Q: Let's start with the two molecules. The target is the ragulator complex protein LAMTOR2-like from the barnacle Amphibalanus amphitrite, and the binder is an antibody Fv, a heavy-chain and a light-chain variable domain.
Target sequence: MNDSAPPAVQMLKPKVVSEVLGQAVTDGVTGAILMNLEGAPLAYSGGGSEQQCDVVAAIASNIWAAGTKHGLTVFDDQLALQLFDCEEGRMCVCPVTSLLLCVFGARTVPLGMLRAKAEALGGYLSGPLTEVAGAD
Starting binder, heavy and light chains: VH: QVQLVQSGAEVKKPGSSVKVSCKASGGTSNDYIVSWVRQAPGQGLEWMGGIVTLLNLTNYAQKFQGRVTITADESTSTAYMELSSLRSEDTAVYYCAREDIGDDDPGASIVWGQGTMVTVSS VL: QSVLTQPPSVSGAPGQRVTISCTGGNSNSLTRYYYHWYQQLPGAAPKLLIYGNNKRASGVPDRFSGSQSGTSASLAITGLQADDEADYYCQSNFIYSVHLFFGGGTQLTVL

Here is the predicted structure of the unmutated complex.
């Protein structure tokens, strides 16, 4: 309603973000989590329990930090994306502005599809997230 | 190589609506974005909105919120932009631009349609 | 601000080098923002010249080049030719975002 008001969290209320994340939770994808770099979830969809999402977020953020450090050492470059192909599941982690997005699902999800959903979701969220961050 | 073909030029009266189509050919990707951009005579490029087809998510420029609707039909590889409550200031060439979501080379797949002239006059 | 600024016009003689600046983009603290450059001939759709900050689109001669530093990008044209006379637009976006940010365009005149 008030488009000219300070852009607090009007577009990115946790429930609204969770609904957006839910658009990716189909076709074998079982969850999506938006988190800060410290591993605190900001919103999620799917993924079983809230406790399971908290654990995934904490682990993903730690691995991301390690990967970023080693990417700088090996390539002198920023880490773009991580893919995990495990016996019981698959996961993609990618940055969205200063945040992390994690999308995960069954082993049956093609890795290309998992990555495509994560990158599409991140691209979509980048605008609203930049507007909120800029308002701070 | 993907080509985008847009619907033909239209002349519209103020207060009416226009729906421009953008059909992709030569491509096989189902994972792409479509952005809509317009250019009034003698003016620059103005972003109107776009759709992430894989997720069926739309985003609209604030200026057009409430007047623009963007959709896609995957079975025909066609995206649509409908602009309602037309005014003379909406006279412009309307372009669609597409980028495939991929893992290799961001920006390399960007293609534009030929443009659709929409003239709003009495 | 997220508004991209370009000079309204630039000019050069045949054979010379010109550059077109694009400033005011999103900062390096926002990862995976990319700059693209378009050429627009009169009456035509924009044509992609440079994508991903510095990569030439298919069929674009190597006398066109792009660079990026901080919140600025630059298009360089060497060996200027009469048919380079056109409007040039910079554009930025976050990777795969539908939200595109455009510069105001630069009219290049070949003297």
């Amino acid at each position: 309603m008030n488009d000219s008001a300070p852009p607090a969290v009007q577009m990115l209320k946790p429930k609204v973000v969770s609904e957006v994340l839910g658009q990716a939770v189909t076709d074998g994808v079982t969850g999506a989590i938006l988190m800060n770099l410290e591993g605190a979830p900001l919103a999620y969809s799917g993924g079983g329990s809230e406790q399971q999402c908290d654990v995934v977020a904490a682990i993903a953020s730690n691995i991301w930090a390690a990967g970023t450090k080693h990417g700088l050492t090996v390539f002198d470059d920023q880490l773009a994306l991580q893919l995990f192909d495990c016996e019981e599941g698959r996961m993609c982690v990618c940055p969205v502005t200063s945040l992390l997005l994690c999308v995960f699902g069954a082993r049956t999800v093609p890795l290309g599809m998992l990555r495509a959903k994560a990158e599409a979701l991140g691209g979509y969220l980048s605008g609203p997230l930049t507007e909120v961050a800029g308002a701070d | 190589q993907v080509q985008l073909v847009q619907s033909g030029a239209e002349v519209k009266k103020p207060g009416s609506s226009v729906k421009v189509s953008c059909k992709a050919s030569g491509g096989t990707s189902n994972d792409y974005i479509v952005s809509w951009v317009r250019q009034a005579p003698g003016q620059g490029l103005e972003w109107m909105g776009g759709i992430v087809t894989l997720l069926n998510l739309t985003n609209y420029a604030q200026k057009f919120q409430g007047r623009v609707t963007i959709t896609a039909d995957e079975s025909t590889s066609t995206a649509y932009m409908e602009l309602s409550s037309l005014r003379s200031e909406d006279t412009a060439v309307y372009y669609c631009a597409r980028e495939d979501i991929g893992d290799d080379d961001p920006g390399a797949s960007i293609v534009w349609g030929q443009g659709t002239m929409v003239t709003v006059s009495s | 601000q997220s508004v991209l600024t370009q000079p309204p016009s630039v000019s050069g003689a045949p054979g010379q080098r010109v550059t077109i600046s694009c400033t005011g983009g999103n900062s390096n603290s926002l990862t995976r923002y990319y700059y693209h450059w378009y050429q627009q001939l009169p009456g035509a759709a924009p044509k992609l010249l440079i994508y991903g900050n510095n990569k030439r689109a298919s069929g674009v001669p190597d006398r066109f080049s792009g660079s990026q530093s901080g919140t600025s990008a630059s298009l360089a044209i060497t060996g200027l030719q009469a048919d380079d006379e056109a409007d040039y637009y910079c554009q930025s976006n976050f990777i795969y975002s539908v939200h595109l940010f455009f510069g105001g365009g630069t009219q290049l005149t070949v003297l």
How does this design sit?

A: Every structure and outcome here is computed, and no binding has been measured. Numbering simply counts along each chain as shown. In the model, the heavy chain lays a greasy patch on the target's helices: V52 and L57 rest against target Y124, L54 against M113, A116 and K117, and L55 against Q23, A24, A120 and L121. Heavy-chain I101 adds contact with target A116 and A120. The light chain covers the neighbouring edge, where F94 meets target V96, G122 and S126, S97 hydrogen-bonds to the backbone of G123, and R32 forms a salt bridge with E119.

Q: Light-chain Y96 lies against target E119. What does the swap Y96W do?

A: It far underperforms the starting design in silico, so Y96 stays. The model no longer gives a trustworthy placement for W96, which leaves no new contacts to read. Tryptophan is larger than tyrosine and lacks its hydroxyl, so a poorer fit beside E119 is a reasonable inference, but no more than that.

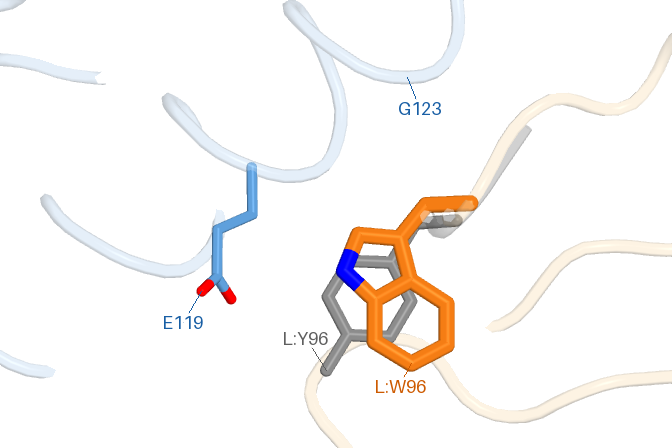
Light-chain Y96W near target E119 and G123, with the old side chain in gray, the new one in orange and the target's residues in blue. These views use one predicted model apiece and draw its polar contacts as dashes; some don't hold up in repeat predictions, and the text doesn't count them.

Q: The next step pairs heavy-chain L57E with light-chain N28S. L57 touches target Q23 and Y124, while N28 has no steady contact. How does the pair fare?

A: In silico it underperforms by a wide margin, and neither swap is kept. Neither new residue is placed reliably. Putting a negative charge where a greasy leucine sat is the likelier problem, though the two swaps came together and can't be separated here.

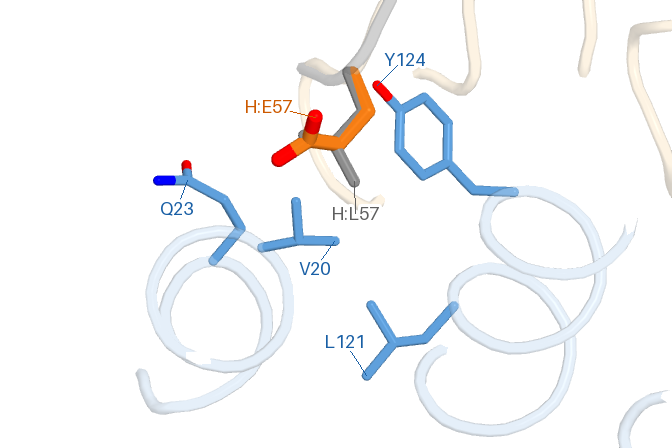
Heavy-chain L57E, laid onto the earlier design's pose, near target V20, Q23, L121 and Y124.

Q: Now light-chain S29I. S29 makes no steady contact with the target. Does isoleucine change anything?

A: Yes, S29I outperforms the starting design in silico and is carried forward, making this the best design so far. Yet I29 shows no steady target contact either, so the contacts don't explain the gain.

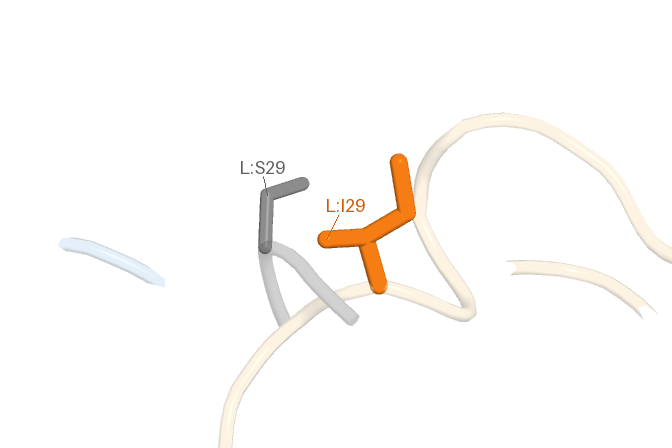
Light-chain S29I, with no target residue close enough to be drawn.

Q: Light-chain Y33 only grazes target T130 in this design. What about Y33H?

A: The swap neither outperforms nor underperforms in silico; the two designs come out about level, and Y33 is retained. H33 has no steady contact with the target. The old contact was slight, so there was probably little to lose.

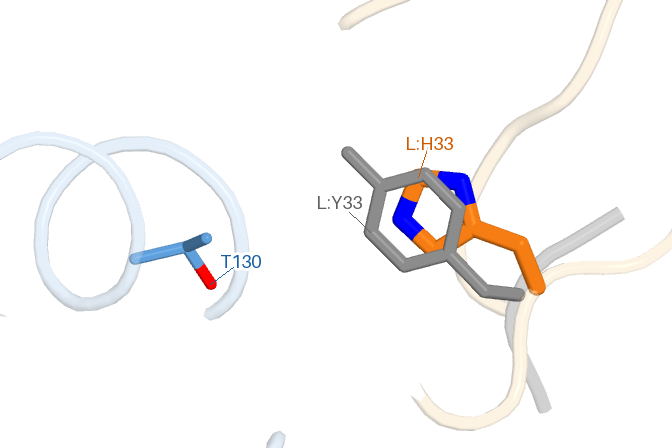
Light-chain Y33H near target T130.

Q: Two heavy-chain swaps come next, L55S/T58Y. L55 nestles against target Q23, A24, A120 and L121, and T58 uses its backbone to hydrogen-bond with Y124. What happens?

A: The pair falls far behind the best design so far in silico, so both positions revert. Neither S55 nor Y58 gets a dependable placement. Serine is too small and polar to replace leucine's greasy contact, which may be part of the reason, but the bulkier Y58 could also contribute.

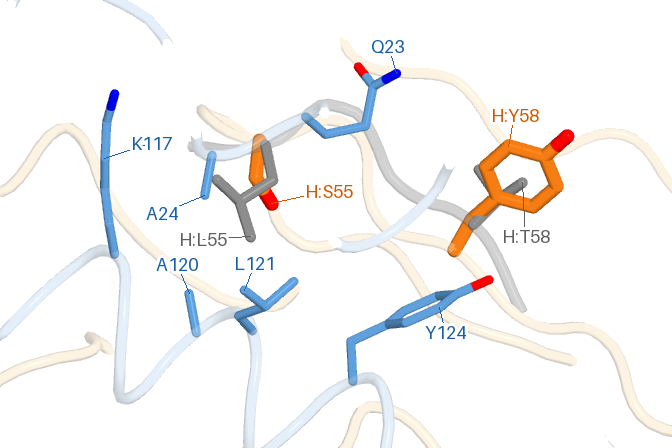
Heavy-chain L55S/T58Y, laid onto the earlier design's pose, near target Q23, A24, K117, A120, L121 and Y124.

Q: Heavy-chain D103 has no steady contact at this point, although target R115 is nearby. Is D103S better or worse?

A: Neither: in silico it performs about the same, and D103 stays. S103 just brushes R115. Since D103 was not holding a steady contact in this model, removing its charge would be expected to cost little.

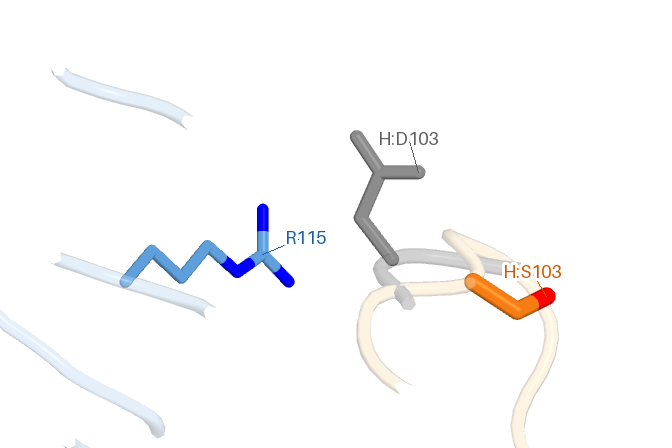
Heavy-chain D103S near target R115.

Q: The next step is heavy-chain L57E/N59F. L57 still rests against target Q23 and Y124, and N59 lightly touches Y124 and P128. How does it compare?

A: It underperforms badly in silico and is dropped. Again the new residues have no reliable placement. This is the second losing pair to contain L57E, which fits the idea that a charge is unwelcome there, but N59F changes too, so the blame remains shared.

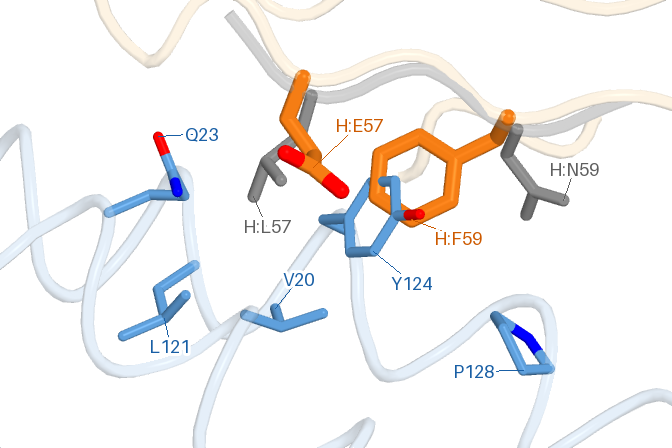
Heavy-chain L57E/N59F, laid onto the earlier design's pose, near target V20, Q23, L121, Y124 and P128.

Q: What about heavy-chain V52I together with light-chain H99S? V52 leans on target A120 and Y124, and H99 sits against E131.

A: Together they far underperform the best design so far in silico, and neither is adopted. I52 keeps both of V52's contacts, whereas S99 loses E131 and only skims G127. The smaller serine's shorter reach is a plausible cause, but the extra bulk of I52 can't be ruled out.

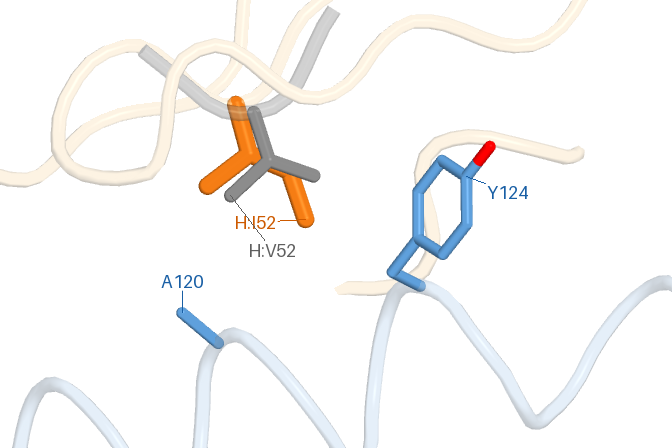
Heavy-chain V52I near target A120 and Y124.

Q: Next, heavy-chain L57F with light-chain S97R. L57 has its usual contacts with target Q23 and Y124, while S97 touches G123 and hydrogen-bonds to its backbone. What is predicted?

A: A large drop: the pair far underperforms in silico and is set aside. The model can't place F57 or R97 with confidence. Both side chains are bulkier than the ones they replace, so crowding is a fair guess, at either site or both.

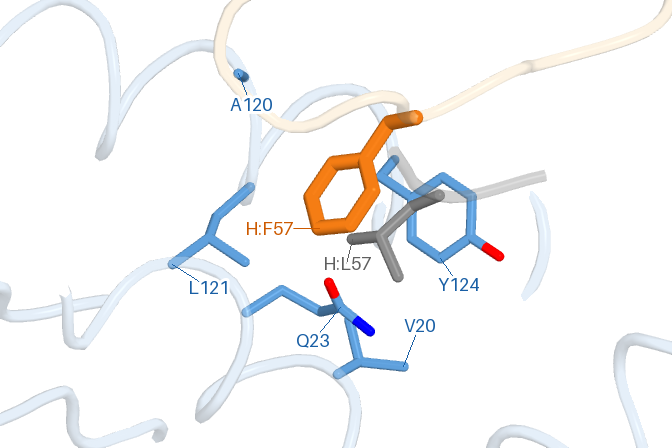
Heavy-chain L57F near target V20, Q23, A120, L121 and Y124.

Q: Now heavy-chain T58D with light-chain I95R. T58 offers a backbone hydrogen bond to target Y124, and I95 makes slight contact with E119 and G123. Which way does it go?

A: The pair outperforms the best design so far in silico, so both swaps are carried forward alongside S29I. D58 keeps the same backbone hydrogen bond. R95 forms a salt bridge with target E119, although it also sits near the like-charged R115. Light-chain R32 gives up its own salt bridge with E119 and instead touches Q78 and hydrogen-bonds to the backbone of L79, while light-chain L30 loses T97. The new pairing of opposite charges at R95 may help, but T58D's share is unknown.

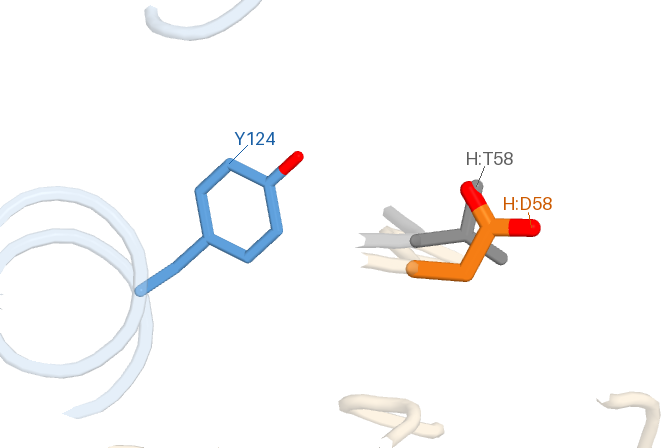
Heavy-chain T58D near target Y124.

Q: In this updated design, light-chain S97 hydrogen-bonds to the backbone of target G123 and to S126, and also rests on G123. What does S97Y do alone?

A: It far underperforms in silico, and S97 remains. Y97 has no dependable placement. As this is a single swap, the loss belongs to position 97, and tyrosine's much greater bulk is the likely reason.

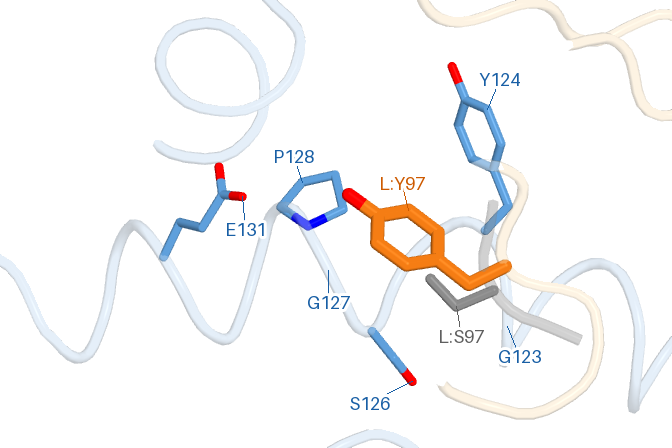
Light-chain S97Y near target G123, Y124, S126, G127, P128 and E131.

Q: Would a smaller replacement at the same position, S97D, behave differently?

A: It still underperforms in silico, though by less than the tyrosine did, and it is not kept. D97 stays against target G123 but loses the hydrogen bonds to G123 and S126. The whole pose shifts: heavy-chain V52 and N59 lose Y124, and light-chain R32 loses its hydrogen bond to the backbone of L79. The added negative charge probably suits this spot less well than serine's neutral hydroxyl.

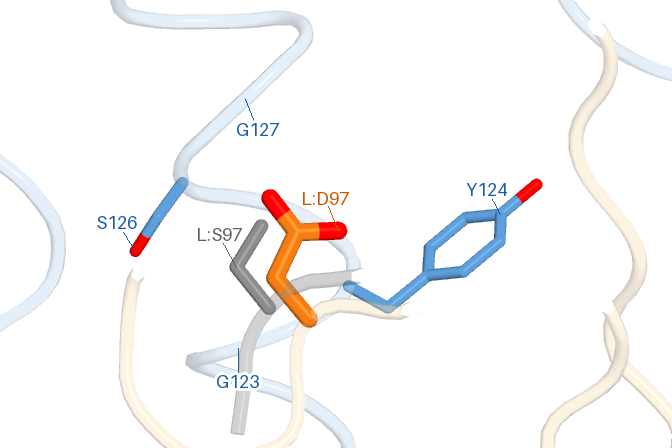
Light-chain S97D near target G123, Y124, S126 and G127.

Q: Heavy-chain V52S comes with light-chain F101Y. V52 touches target Y124, and F101 touches T130. What is the result?

A: The pair underperforms in silico, so V52 and F101 stay. S52 has no steady contact, and Y101 merely grazes G127. The pose shifts, and light-chain L30 and T31 pick up contacts around Q78, P95 and T97. Meanwhile the heavy chain loses L57 on V20, I101 on A116 and the D103 salt bridge with R115. Serine offers little greasy surface for Y124, a likely handicap, but F101Y may share the blame.

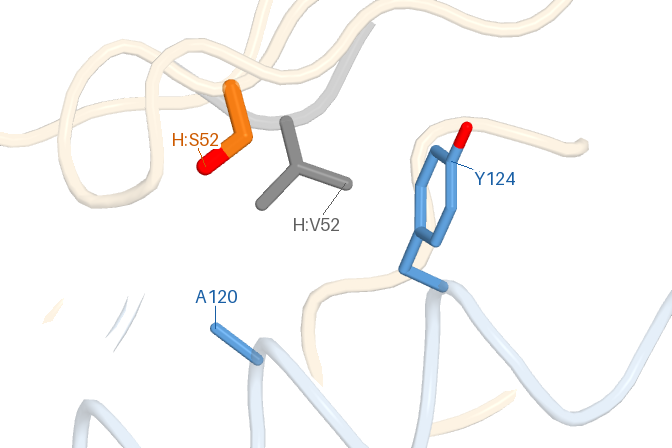
Heavy-chain V52S near target A120 and Y124.

Q: Next is heavy-chain L57Q/D58W. L57 now touches target V20, Q23 and Y124, and D58 gives a backbone hydrogen bond to Y124. How does that turn out?

A: It lags far behind the best design so far in silico, and both swaps are rejected. Q57 keeps Q23 and Y124, even adding a hydrogen bond to Y124, but loses V20. W58 keeps the backbone bond and reaches D3. Elsewhere, heavy-chain V52 loses Y124, I101 loses A116, and D103 loses its salt bridge with R115. Polar glutamine may suit the greasy contact with V20 less well, though the bulky W58 is an equally open suspect.

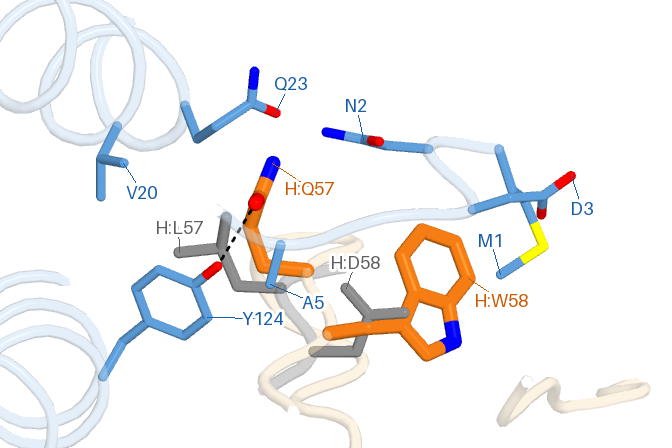
Heavy-chain L57Q/D58W near target M1, N2, D3, A5, V20, Q23 and Y124.

Q: Light-chain I29 now rests on target T130 and A133. What if it goes back to serine, I29S?

A: The reversal far underperforms in silico, so I29 is retained. S29 only brushes Q78, and the pose shifts, costing heavy-chain L57 its contact with V20 and D103 its salt bridge with R115. Isoleucine's greasy surface against A133 is probably what serine can't supply.

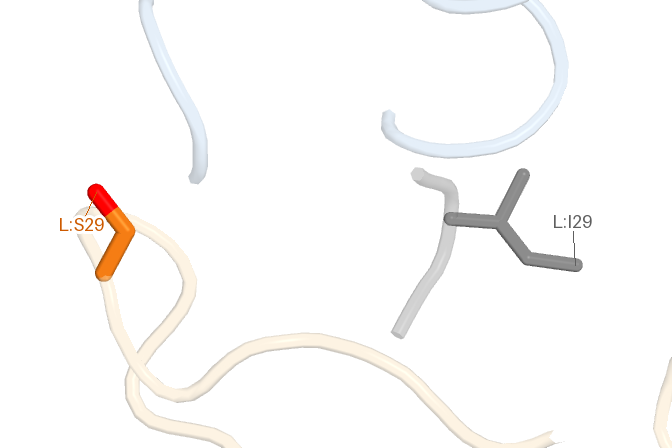
Light-chain I29S, with the old binder laid onto the new pose and no target residue close enough to be drawn.

Q: And light-chain F94S? F94 covers target P95, V96 and S126.

A: In silico this swap underperforms, and F94 stays. S94 hydrogen-bonds to S126 but gives up P95 and V96. Light-chain L30 gains contacts with L37, P95 and S98, while heavy-chain V52, L57 and D103 lose Y124, V20 and R115 respectively. A small polar side chain probably can't replace the broad, greasy phenylalanine here.

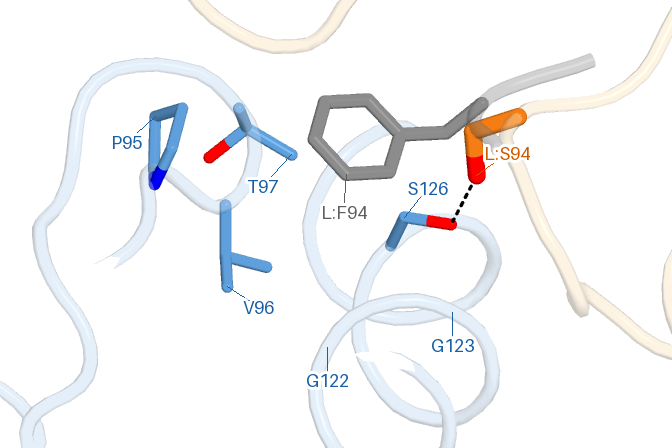
Light-chain F94S near target P95, V96, T97, G122, G123 and S126.

Q: Which design is the overall best, then?

A: The one carrying light-chain S29I and I95R with heavy-chain T58D. It far outperforms the starting design in silico, and its modelled interface is confident.
Final binder, heavy and light chains: VH: QVQLVQSGAEVKKPGSSVKVSCKASGGTSNDYIVSWVRQAPGQGLEWMGGIVTLLNLDNYAQKFQGRVTITADESTSTAYMELSSLRSEDTAVYYCAREDIGDDDPGASIVWGQGTMVTVSS VL: QSVLTQPPSVSGAPGQRVTISCTGGNSNILTRYYYHWYQQLPGAAPKLLIYGNNKRASGVPDRFSGSQSGTSASLAITGLQADDEADYYCQSNFRYSVHLFFGGGTQLTVL

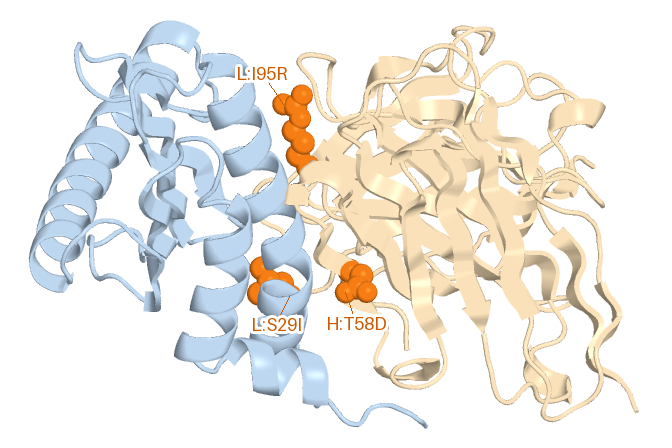
The whole final complex, with the target in pale blue, the binder in pale orange and the side chains that differ from the start as orange spheres.

Q: So what does this target want from a binder?

A: The predictions favor a greasy heavy-chain patch over the target's helices. L55 and L57 fill it beside V20, Q23, A24, A120, L121 and Y124, and V52 adds to it. Glutamate, phenylalanine and glutamine at 57 all appear in losing designs, as do serine at 55 and both isoleucine and serine at 52, but always with a second swap, so this advice is cautious.

The light-chain evidence is cleaner. Position 97 favors a small, neutral, hydrogen-bonding serine by G123 and S126; tyrosine and aspartate each lose on their own. Position 94 favors a broad aromatic against P95 and V96, position 96 favors tyrosine over tryptophan beside E119, and position 29 favors greasy isoleucine over serine. Arginine at 95 can pair with E119, a promising feature whose benefit isn't separated from that of heavy-chain D58.

Light-chain Y33H and heavy-chain D103S made little difference when tried, though both were tested before the later changes, and D103 now has a salt bridge with R115. Above all, the predictions advise against adding bulk or charge at light-chain 97, or trading the greasy contacts at light-chain 29 and 94 for small polar ones.